Nanobody variants against a YdeI or OmpD-associated protein

The surface covered by this nanobody lay near the C-terminal end of the target sequence, where two helices and their adjoining loops formed a largely nonpolar patch bordered by arginines. The target was an Actinomycetes protein annotated as Bacteriocin-protection, YdeI or OmpD-Associated, and the sequence may represent one domain of it. Every structure and binding outcome described here was computed, not measured.

Target sequence: MNEITARNAAEWEAWLAAHHDTTKEVWIRTAKKHSGIESIRPDEATEVALCFGWIDSHRRRVDETWFLQRYSPRRKGSHWSAANLTLAAQLIAAGRMRPAGLAEFTRAR

Starting nanobody sequence: EVQLLESGGGEVQPGGSLRLSCAASGFTDGSYLMSWYRQAPGKQREWVSIITDGGITIYAESVKGRFTISRDNAKNTLYLQMSSLRAEDTAVYYCARIDMSRVGGLVDKRYWYWGQGTLVTVKP

Predicted starting complex, target first:
Amino acid sequence: MNEITARNAAEWEAWLAAHHDTTKEVWIRTAKKHSGIESIRPDEATEVALCFGWIDSHRRRVDETWFLQRYSPRRKGSHWSAANLTLAAQLIAAGRMRPAGLAEFTRAR
Amino acid sequence: EVQLLESGGGEVQPGGSLRLSCAASGFTDGSYLMSWYRQAPGKQREWVSIITDGGITIYAESVKGRFTISRDNAKNTLYLQMSSLRAEDTAVYYCARIDMSRVGGLVDKRYWYWGQGTLVTVKP
Repeated sequence: MNEITARNAAEWEAWLAAHHDTTKEVWIRTAKKHSGIESIRPDEATEVALCFGWIDSHRRRVDETWFLQRYSPRRKGSHWSAANLTLAAQLIAAGRMRPAGLAEFTRAR
Repeated sequence: EVQLLESGGGEVQPGGSLRLSCAASGFTDGSYLMSWYRQAPGKQREWVSIITDGGITIYAESVKGRFTISRDNAKNTLYLQMSSLRAEDTAVYYCARIDMSRVGGLVDKRYWYWGQGTLVTVKP
């Protein structure tokens, strides 16, 4: 199981830019909001993941400070939530979508 | 030559309806997205609606339930049916097409195509 940390969206984006097309999954070790530790928030991480055609899924508790959030490429034919469709449309409008994310969004149903 | 030509704009009373058309020509085969944007005087261009190759339609919250995007692939034409129009819908409406050609690791704006716009005016 691949596990990483990301302090912010820029670090997560850099990891995805390097690995999004060769890696099957990753878990982000994420600090809980009240810990005071700088850590990417789940909604930021999901936003960046969508730009690369990746999606969040399972979350695993570690302890009172940390949890793991899984990300992986979308599978062909996977369902899109209304929230993710709206977010993807906003990312496209802002010019933030990467080619991989655009390709996945085009196939949405 | 690649072209997008909008039509159907005009002046309308509040609560009225208009149907915008966007004729597309000169495009090659490939995956693409079609969308409508609008720009009100003194404001930034904003997204209105998108339709995917798979036929999923997505709308900005401000127009959801009042606007319907559709397309006729045989005619290469995109439509925006607008109903229950309000003064805040007054804007120049633009048709956009985004071709899905892969260019490095980034979206390349050279594959974004825009029409010249059609004005919709909803009287106060």

Numbering is sequential along each chain and follows no antibody scheme. In the starting model, the binder's L33 in CDR1 and I50, T52 and I58 in CDR2 gathered around target F105. Its framework residues Y37 and W47 met target A93, while its CDR3 reached target I92, R98 and L102. All mutations were in the binder. Each design was built from and compared with the reference, meaning the best design so far, initially the starting sequence.

Design 1, G54→I + G105→F + V107→K, was predicted to destabilize the complex. Binder G54 had made a backbone hydrogen bond with target T106, binder G105 had grazed target R98 and P99, and binder V107 had rested against target R98 and L102. The variant could not be placed reliably, so its contacts were unknown. Lysine near an arginine may have been repelled, and replacing glycines may have strained the loops.

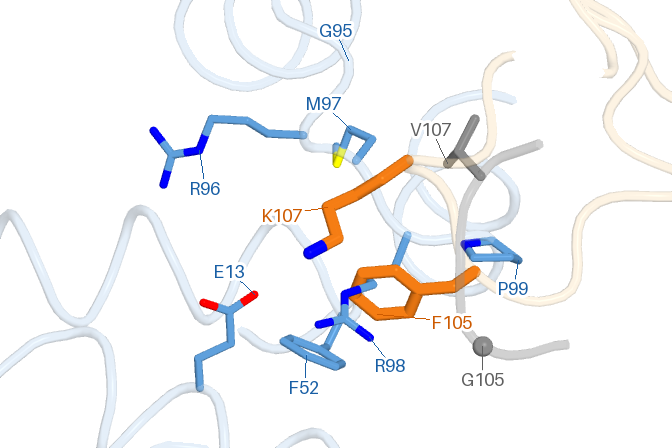
G105→F and V107→K laid onto the reference pose near target M97, R98 and P99, with old side chains gray, new ones orange and target residues blue. In every panel, a dashed line is a polar contact in that particular model; the text counts only contacts that most of the models share.

Design 2 carried L33→A + D53→T + M100→L and was computed to be unfavorable. In the reference, binder L33 lay against target F105 and T106, binder D53 against target T106, and binder M100 against target L102. No dependable arrangement emerged for the variant. Alanine lacks most of leucine's side chain and could have left a gap, although the three effects could not be separated.

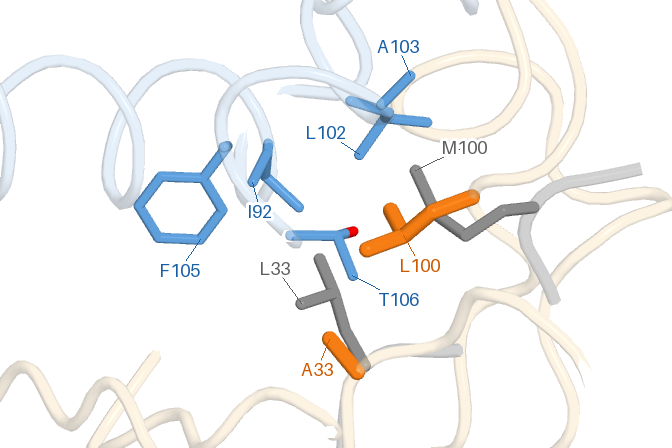
L33→A and M100→L on the reference pose, beside target L102, F105 and T106.

In design 3, L33→H + D53→H + G54→Y was expected to hurt. All three original residues had touched target T106, the glycine through its backbone. The new binding geometry was uncertain, but three rings may have been too much bulk around the end of one helix.

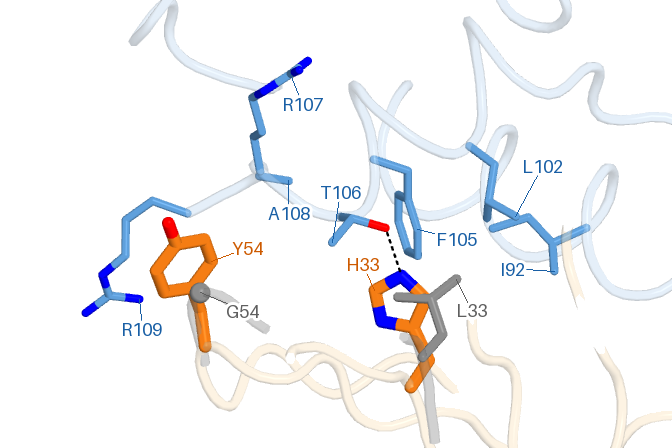
L33→H and G54→Y near target F105, T106 and R107.

The pair L33→M + T52→S, design 4, was computed to be unfavorable. Both original side chains had contacted target F105 and T106, and their replacements could not be located with confidence. Methionine is more flexible than leucine, and serine lacks threonine's methyl group, so even these conservative mutations may have loosened the fit.

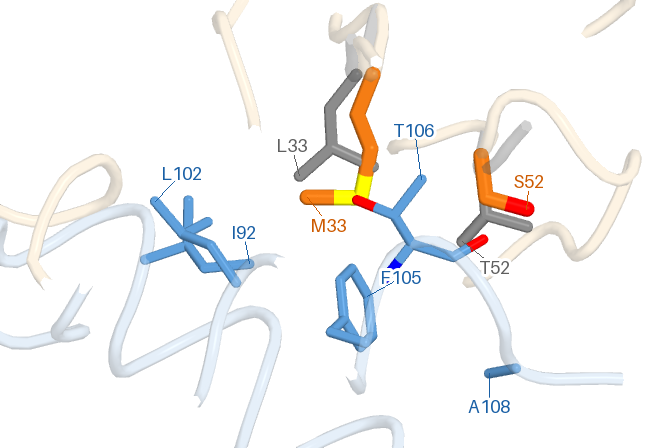
L33→M and T52→S overlaid on the reference pose, with target F105, T106 and A108.

Design 5 introduced T52→F + M100→W, which was predicted to destabilize the complex. Binder T52 had sat against target F105 and T106, and binder M100 against target L102. Aromatic rings can bury more surface, but only where there is room. Crowding was a plausible cause, though there was no trustworthy model in which to check it.

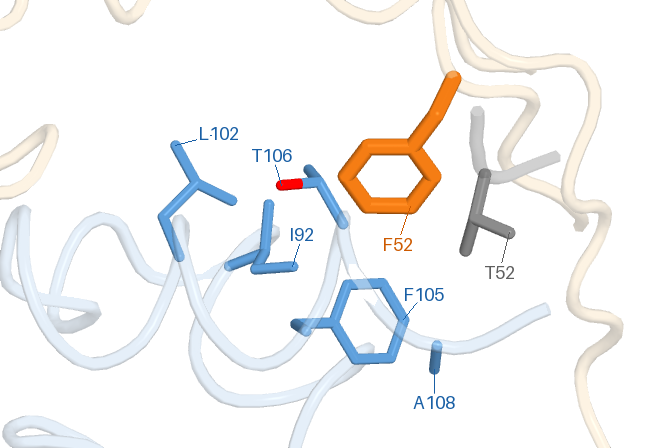
T52→F beside target F105, T106 and A108.

With I58→Y + G105→R + L106→R, design 6 was expected to hurt binding. Binder I58 had bridged target L85, A89 and F105, while both CDR3 positions had been near target R98. The variant's placement was unresolved. Two new positive charges may have been unwelcome beside that arginine, or tyrosine may have fitted poorly between the helices.

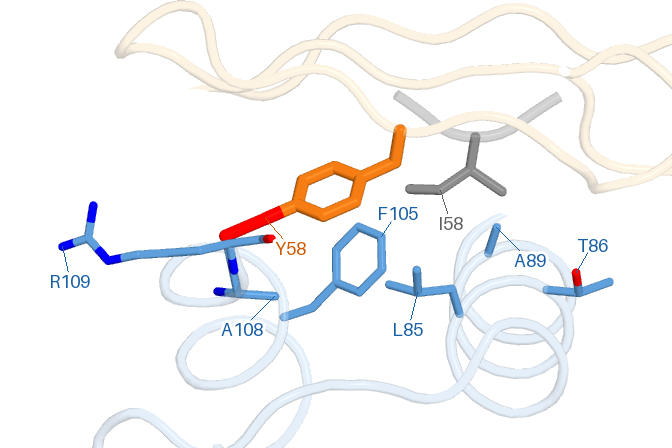
I58→Y among target L85, T86, A89 and F105.

Design 7, L33→Q + M100→L + L106→F, was computed to be unfavorable. The original residues had covered, respectively, target F105 and T106, target L102, and target R98. New contacts could not be assigned. Glutamine's amide needs hydrogen-bond partners when buried, and a phenylalanine ring would probably have served it poorly.

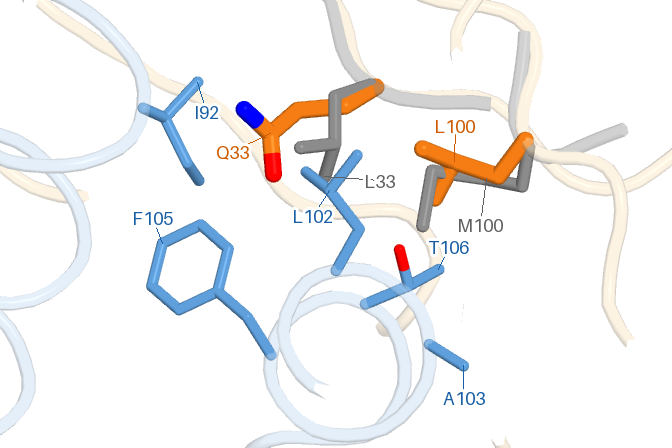
L33→Q and M100→L on the reference pose, near target L102, F105 and T106.

For design 8, I50→V + L106→I was predicted to destabilize the complex. Binder I50 had reached target A89 and F105, and binder L106 had leaned on target R98. Both mutations preserved nonpolar character, yet no convincing binding mode resulted. Side-chain length or branching therefore seemed to matter at one or both positions.

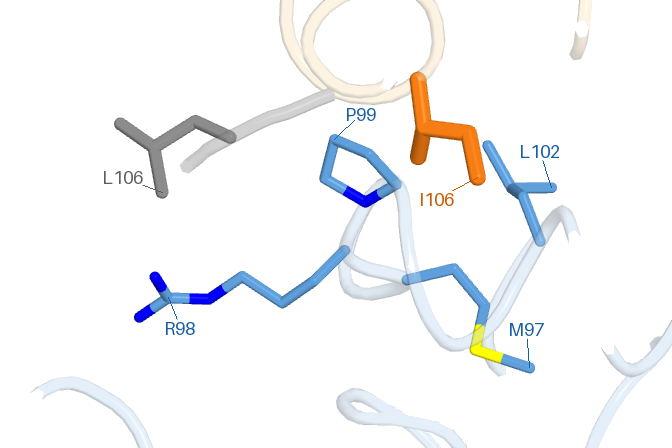
L106→I laid onto the reference pose beside target M97, R98 and P99.

Design 9 combined I56→D + M100→D + V107→N, a set expected to hurt. Binder I56 had lain against target L85, A108 and R109, while binder M100 and V107 had shared target L102. Aspartate might in principle pair with target R109, but the model was too uncertain to show this. The cost of stripping water from polar groups at formerly nonpolar contacts was a likely explanation.

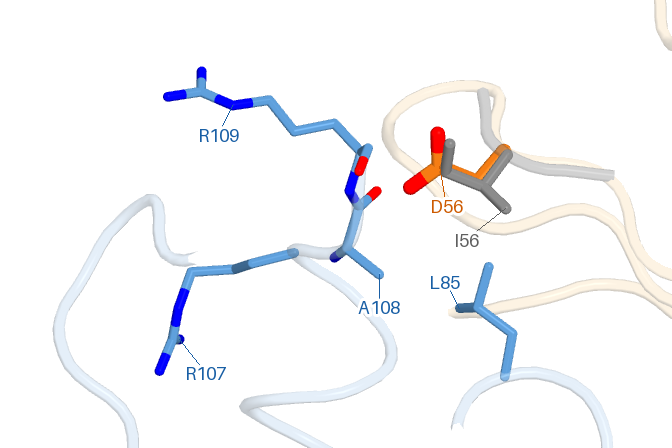
I56→D near target L85, A108 and R109.

In design 10, I98→V + R102→K + G105→A was computed to be unfavorable. These CDR3 residues had only brushed the surface: binder I98 at target I92 and L102, binder R102 at target P99, and binder G105 at target R98 and P99. Such light contacts did not explain the result, and the variant gave no reliable complex to inspect.

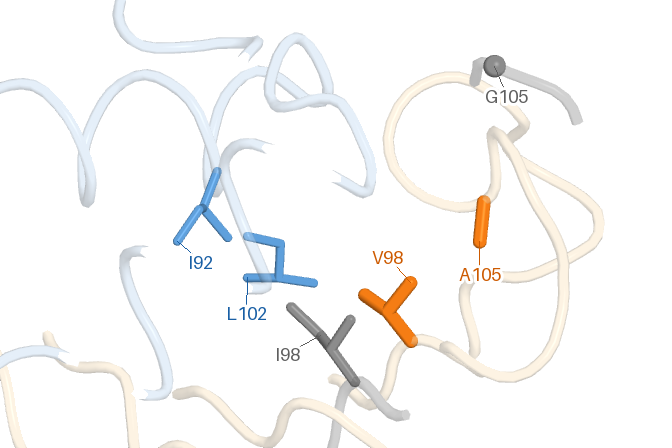
I98→V and G105→A, shown with target I92 and L102.

Design 11, I50→F + I58→L + G105→F, was predicted to destabilize the complex. The two binder isoleucines had both met target A89 and F105, and the glycine had skimmed the target loop. Where the new side chains settled was unclear. Enlarging one isoleucine while reshaping its neighbor could have spoiled their shared fit.

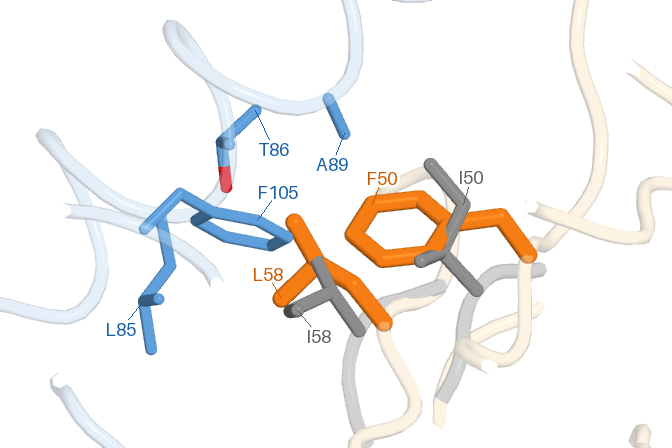
I58→L and I50→F with target L85, A89 and F105.

The mutations of design 12, L33→F + I50→L, were expected to hurt. Both original residues had bordered target F105, and the variant found no well-defined position on the target. An added ring does not guarantee good aromatic stacking, and here the altered shapes may simply have fitted less well.

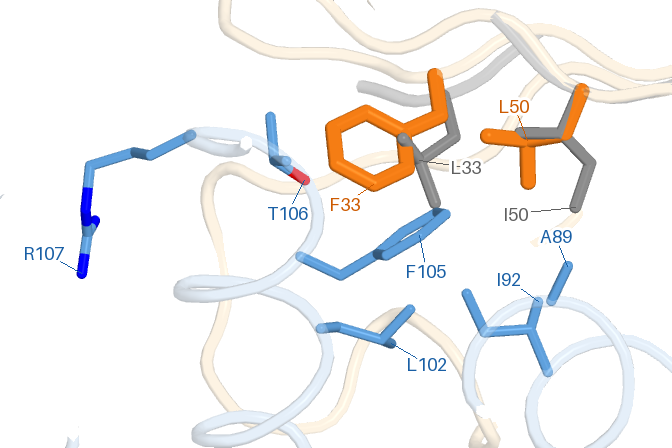
L33→F and I50→L on the reference pose, around target A89, I92 and F105.

Design 13, I50→M + D53→T + R102→S, was predicted to stabilize the complex. Binder M50 kept the contacts with target A89 and F105 and also reached target I92. Binder T53 and S102 had no consistent partners, where their predecessors had touched target T106 and, lightly, target P99. Binder T52 also lost contact with target T106. Methionine's long, unbranched chain may have filled space that valine, leucine and phenylalanine suited less well, but no variant isolated that mutation. This design became the reference, and all three mutations were carried forward.

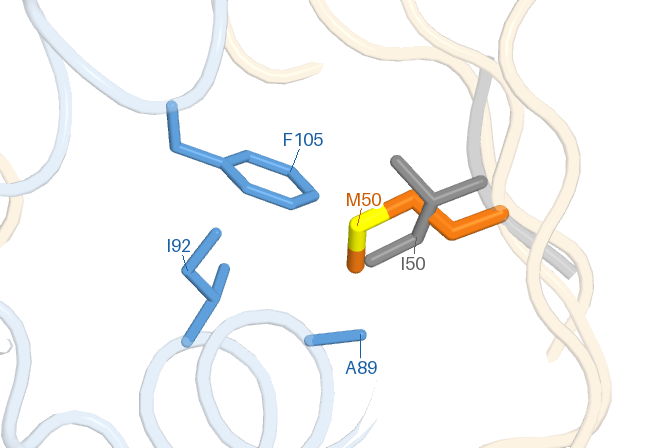
I50→M beside target A89, I92 and F105.

Design 14 added S31→V + I58→L + G104→Y and was computed to be strongly unfavorable. In the new reference, binder I58 contacted target L85, T86, A89 and F105, whereas binder S31 and G104 only grazed target T106 and P99, respectively. The variant could not be positioned with confidence. Altered branching at a well-packed site, or the loss of a flexible glycine, could have been responsible.

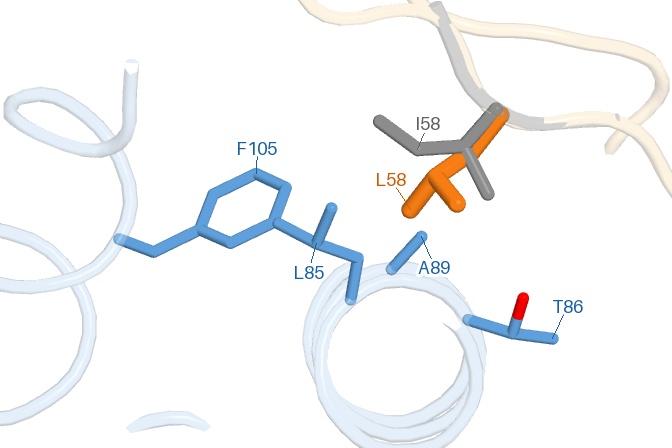
I58→L overlaid on the reference pose, with target L85, T86, A89 and F105.

In design 15, L33→A + M100→L + L106→R was expected to hurt considerably. Binder L33 had covered target I92, F105 and T106 in the reference, and binder M100 had covered target L102, A103 and T106. Binder L106 had no persistent contact there. Although the new interface was undetermined, shortening two nonpolar side chains plausibly removed support along the target helix.

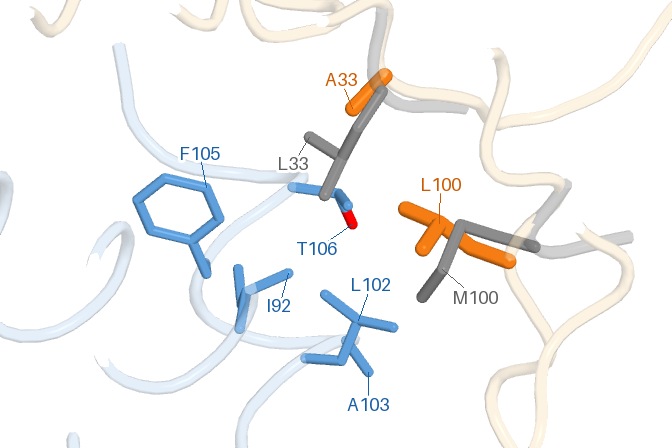
M100→L and L33→A on the reference pose, near target I92, L102, A103, F105 and T106.

Design 16, S31→R + T52→G, was predicted to destabilize the complex. Binder R31 lay against target T106, which serine had only brushed, but binder G52 lost threonine's contact with target F105. Elsewhere, binder W47 gained a contact with target Q90, and binder I56 lost one with target A108. The gains at the edge apparently failed to repay the lost packing.

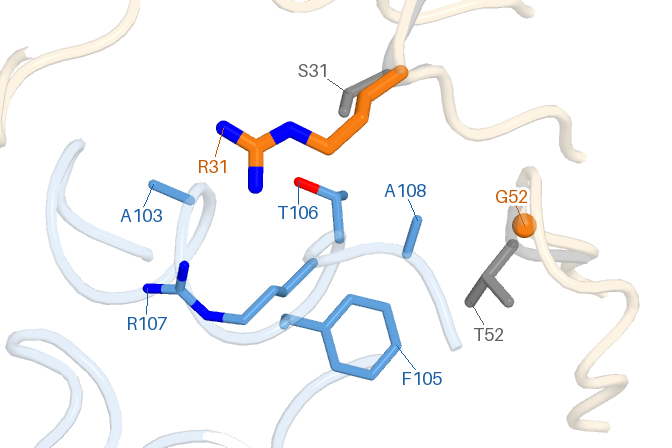
S31→R and T52→G near target F105, T106 and A108.

For design 17, I56→T + I58→L + V107→I was computed to be highly unfavorable. Binder I56 and I58 had together covered a strip including target L85, A89, F105 and A108, while binder V107 had no lasting contact in this reference. No credible pose was obtained. A smaller, more polar threonine beside a differently branched leucine may have disrupted packing along that strip.

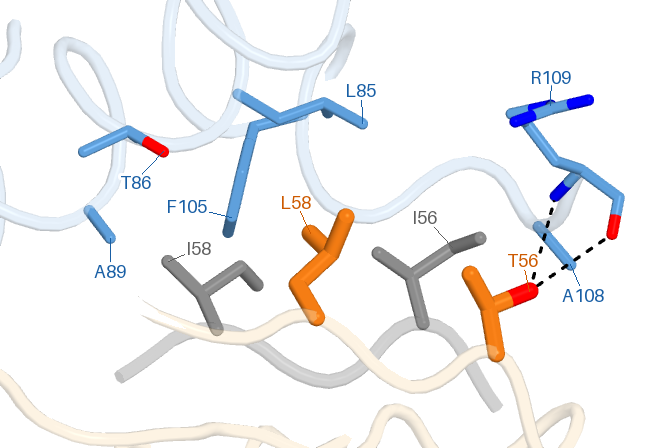
I58→L and I56→T with target L85, A89, F105, A108 and R109.

Design 18 carried D29→F + I98→L and was expected to help greatly. Binder position 29 had no consistent target contact before or after, and binder L98 grazed target I92 and L102 just as isoleucine had. The gains appeared in CDR2: binder T52 formed a hydrogen bond to the backbone of target A108, and binder T53 hydrogen-bonded to the backbone of target T106, partly through its own backbone. Contacts at the mutated sites did not explain the outcome, though either mutation might have acted by adjusting how the loops sat. Both were kept.

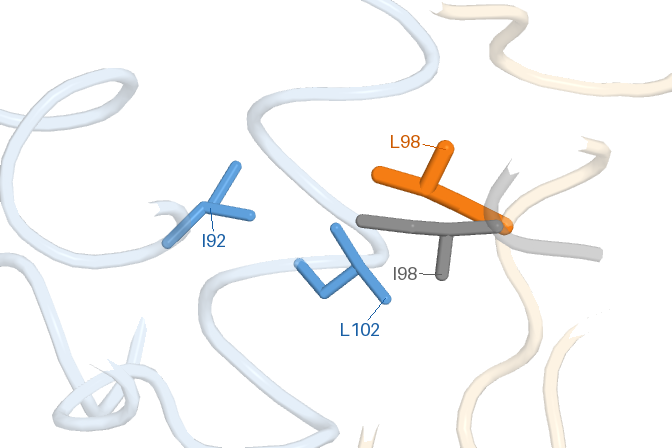
I98→L beside target I92 and L102.

Design 18 was the best overall, computed to be far more favorable than the start, from which it differed by D29→F + I50→M + D53→T + I98→L + R102→S.

Final nanobody sequence: EVQLLESGGGEVQPGGSLRLSCAASGFTFGSYLMSWYRQAPGKQREWVSMITTGGITIYAESVKGRFTISRDNAKNTLYLQMSSLRAEDTAVYYCARLDMSSVGGLVDKRYWYWGQGTLVTVKP

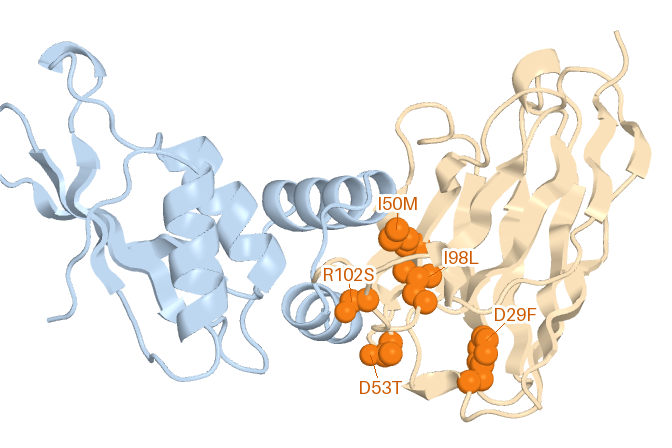
The whole final complex, with the target pale blue, the binder pale orange and side chains that differ from the start as orange spheres.

The predictions favored a closely fitted nonpolar surface around target F105, A89 and I92. On the binder, this meant leucine at 33, methionine at 50 and isoleucine at 58, flanked by I56, W47 and W112. Binder threonines at 52 and 53 supplied hydrogen bonds to the target backbone where the helix ended. In the final model, binder M100 covered target P99, L102 and A103, while binder S102, L106 and V107 lay along the target's connecting loop and the start of that helix, the valine sharing a backbone hydrogen bond with target M97. Binder F29 and L98 were favored as a pair despite little direct contact.

The predictions disfavored combinations that shrank or enlarged binder residues 33 and 52, reshaped binder I58, made binder positions 56, 100 and 107 polar, or put positive charge near target R98. Since the mutations always came in groups, these position-by-position preferences remained inferences. The better predicted binders matched the length and branching of their nonpolar side chains to this patch and kept small hydrogen-bonding residues at its rim.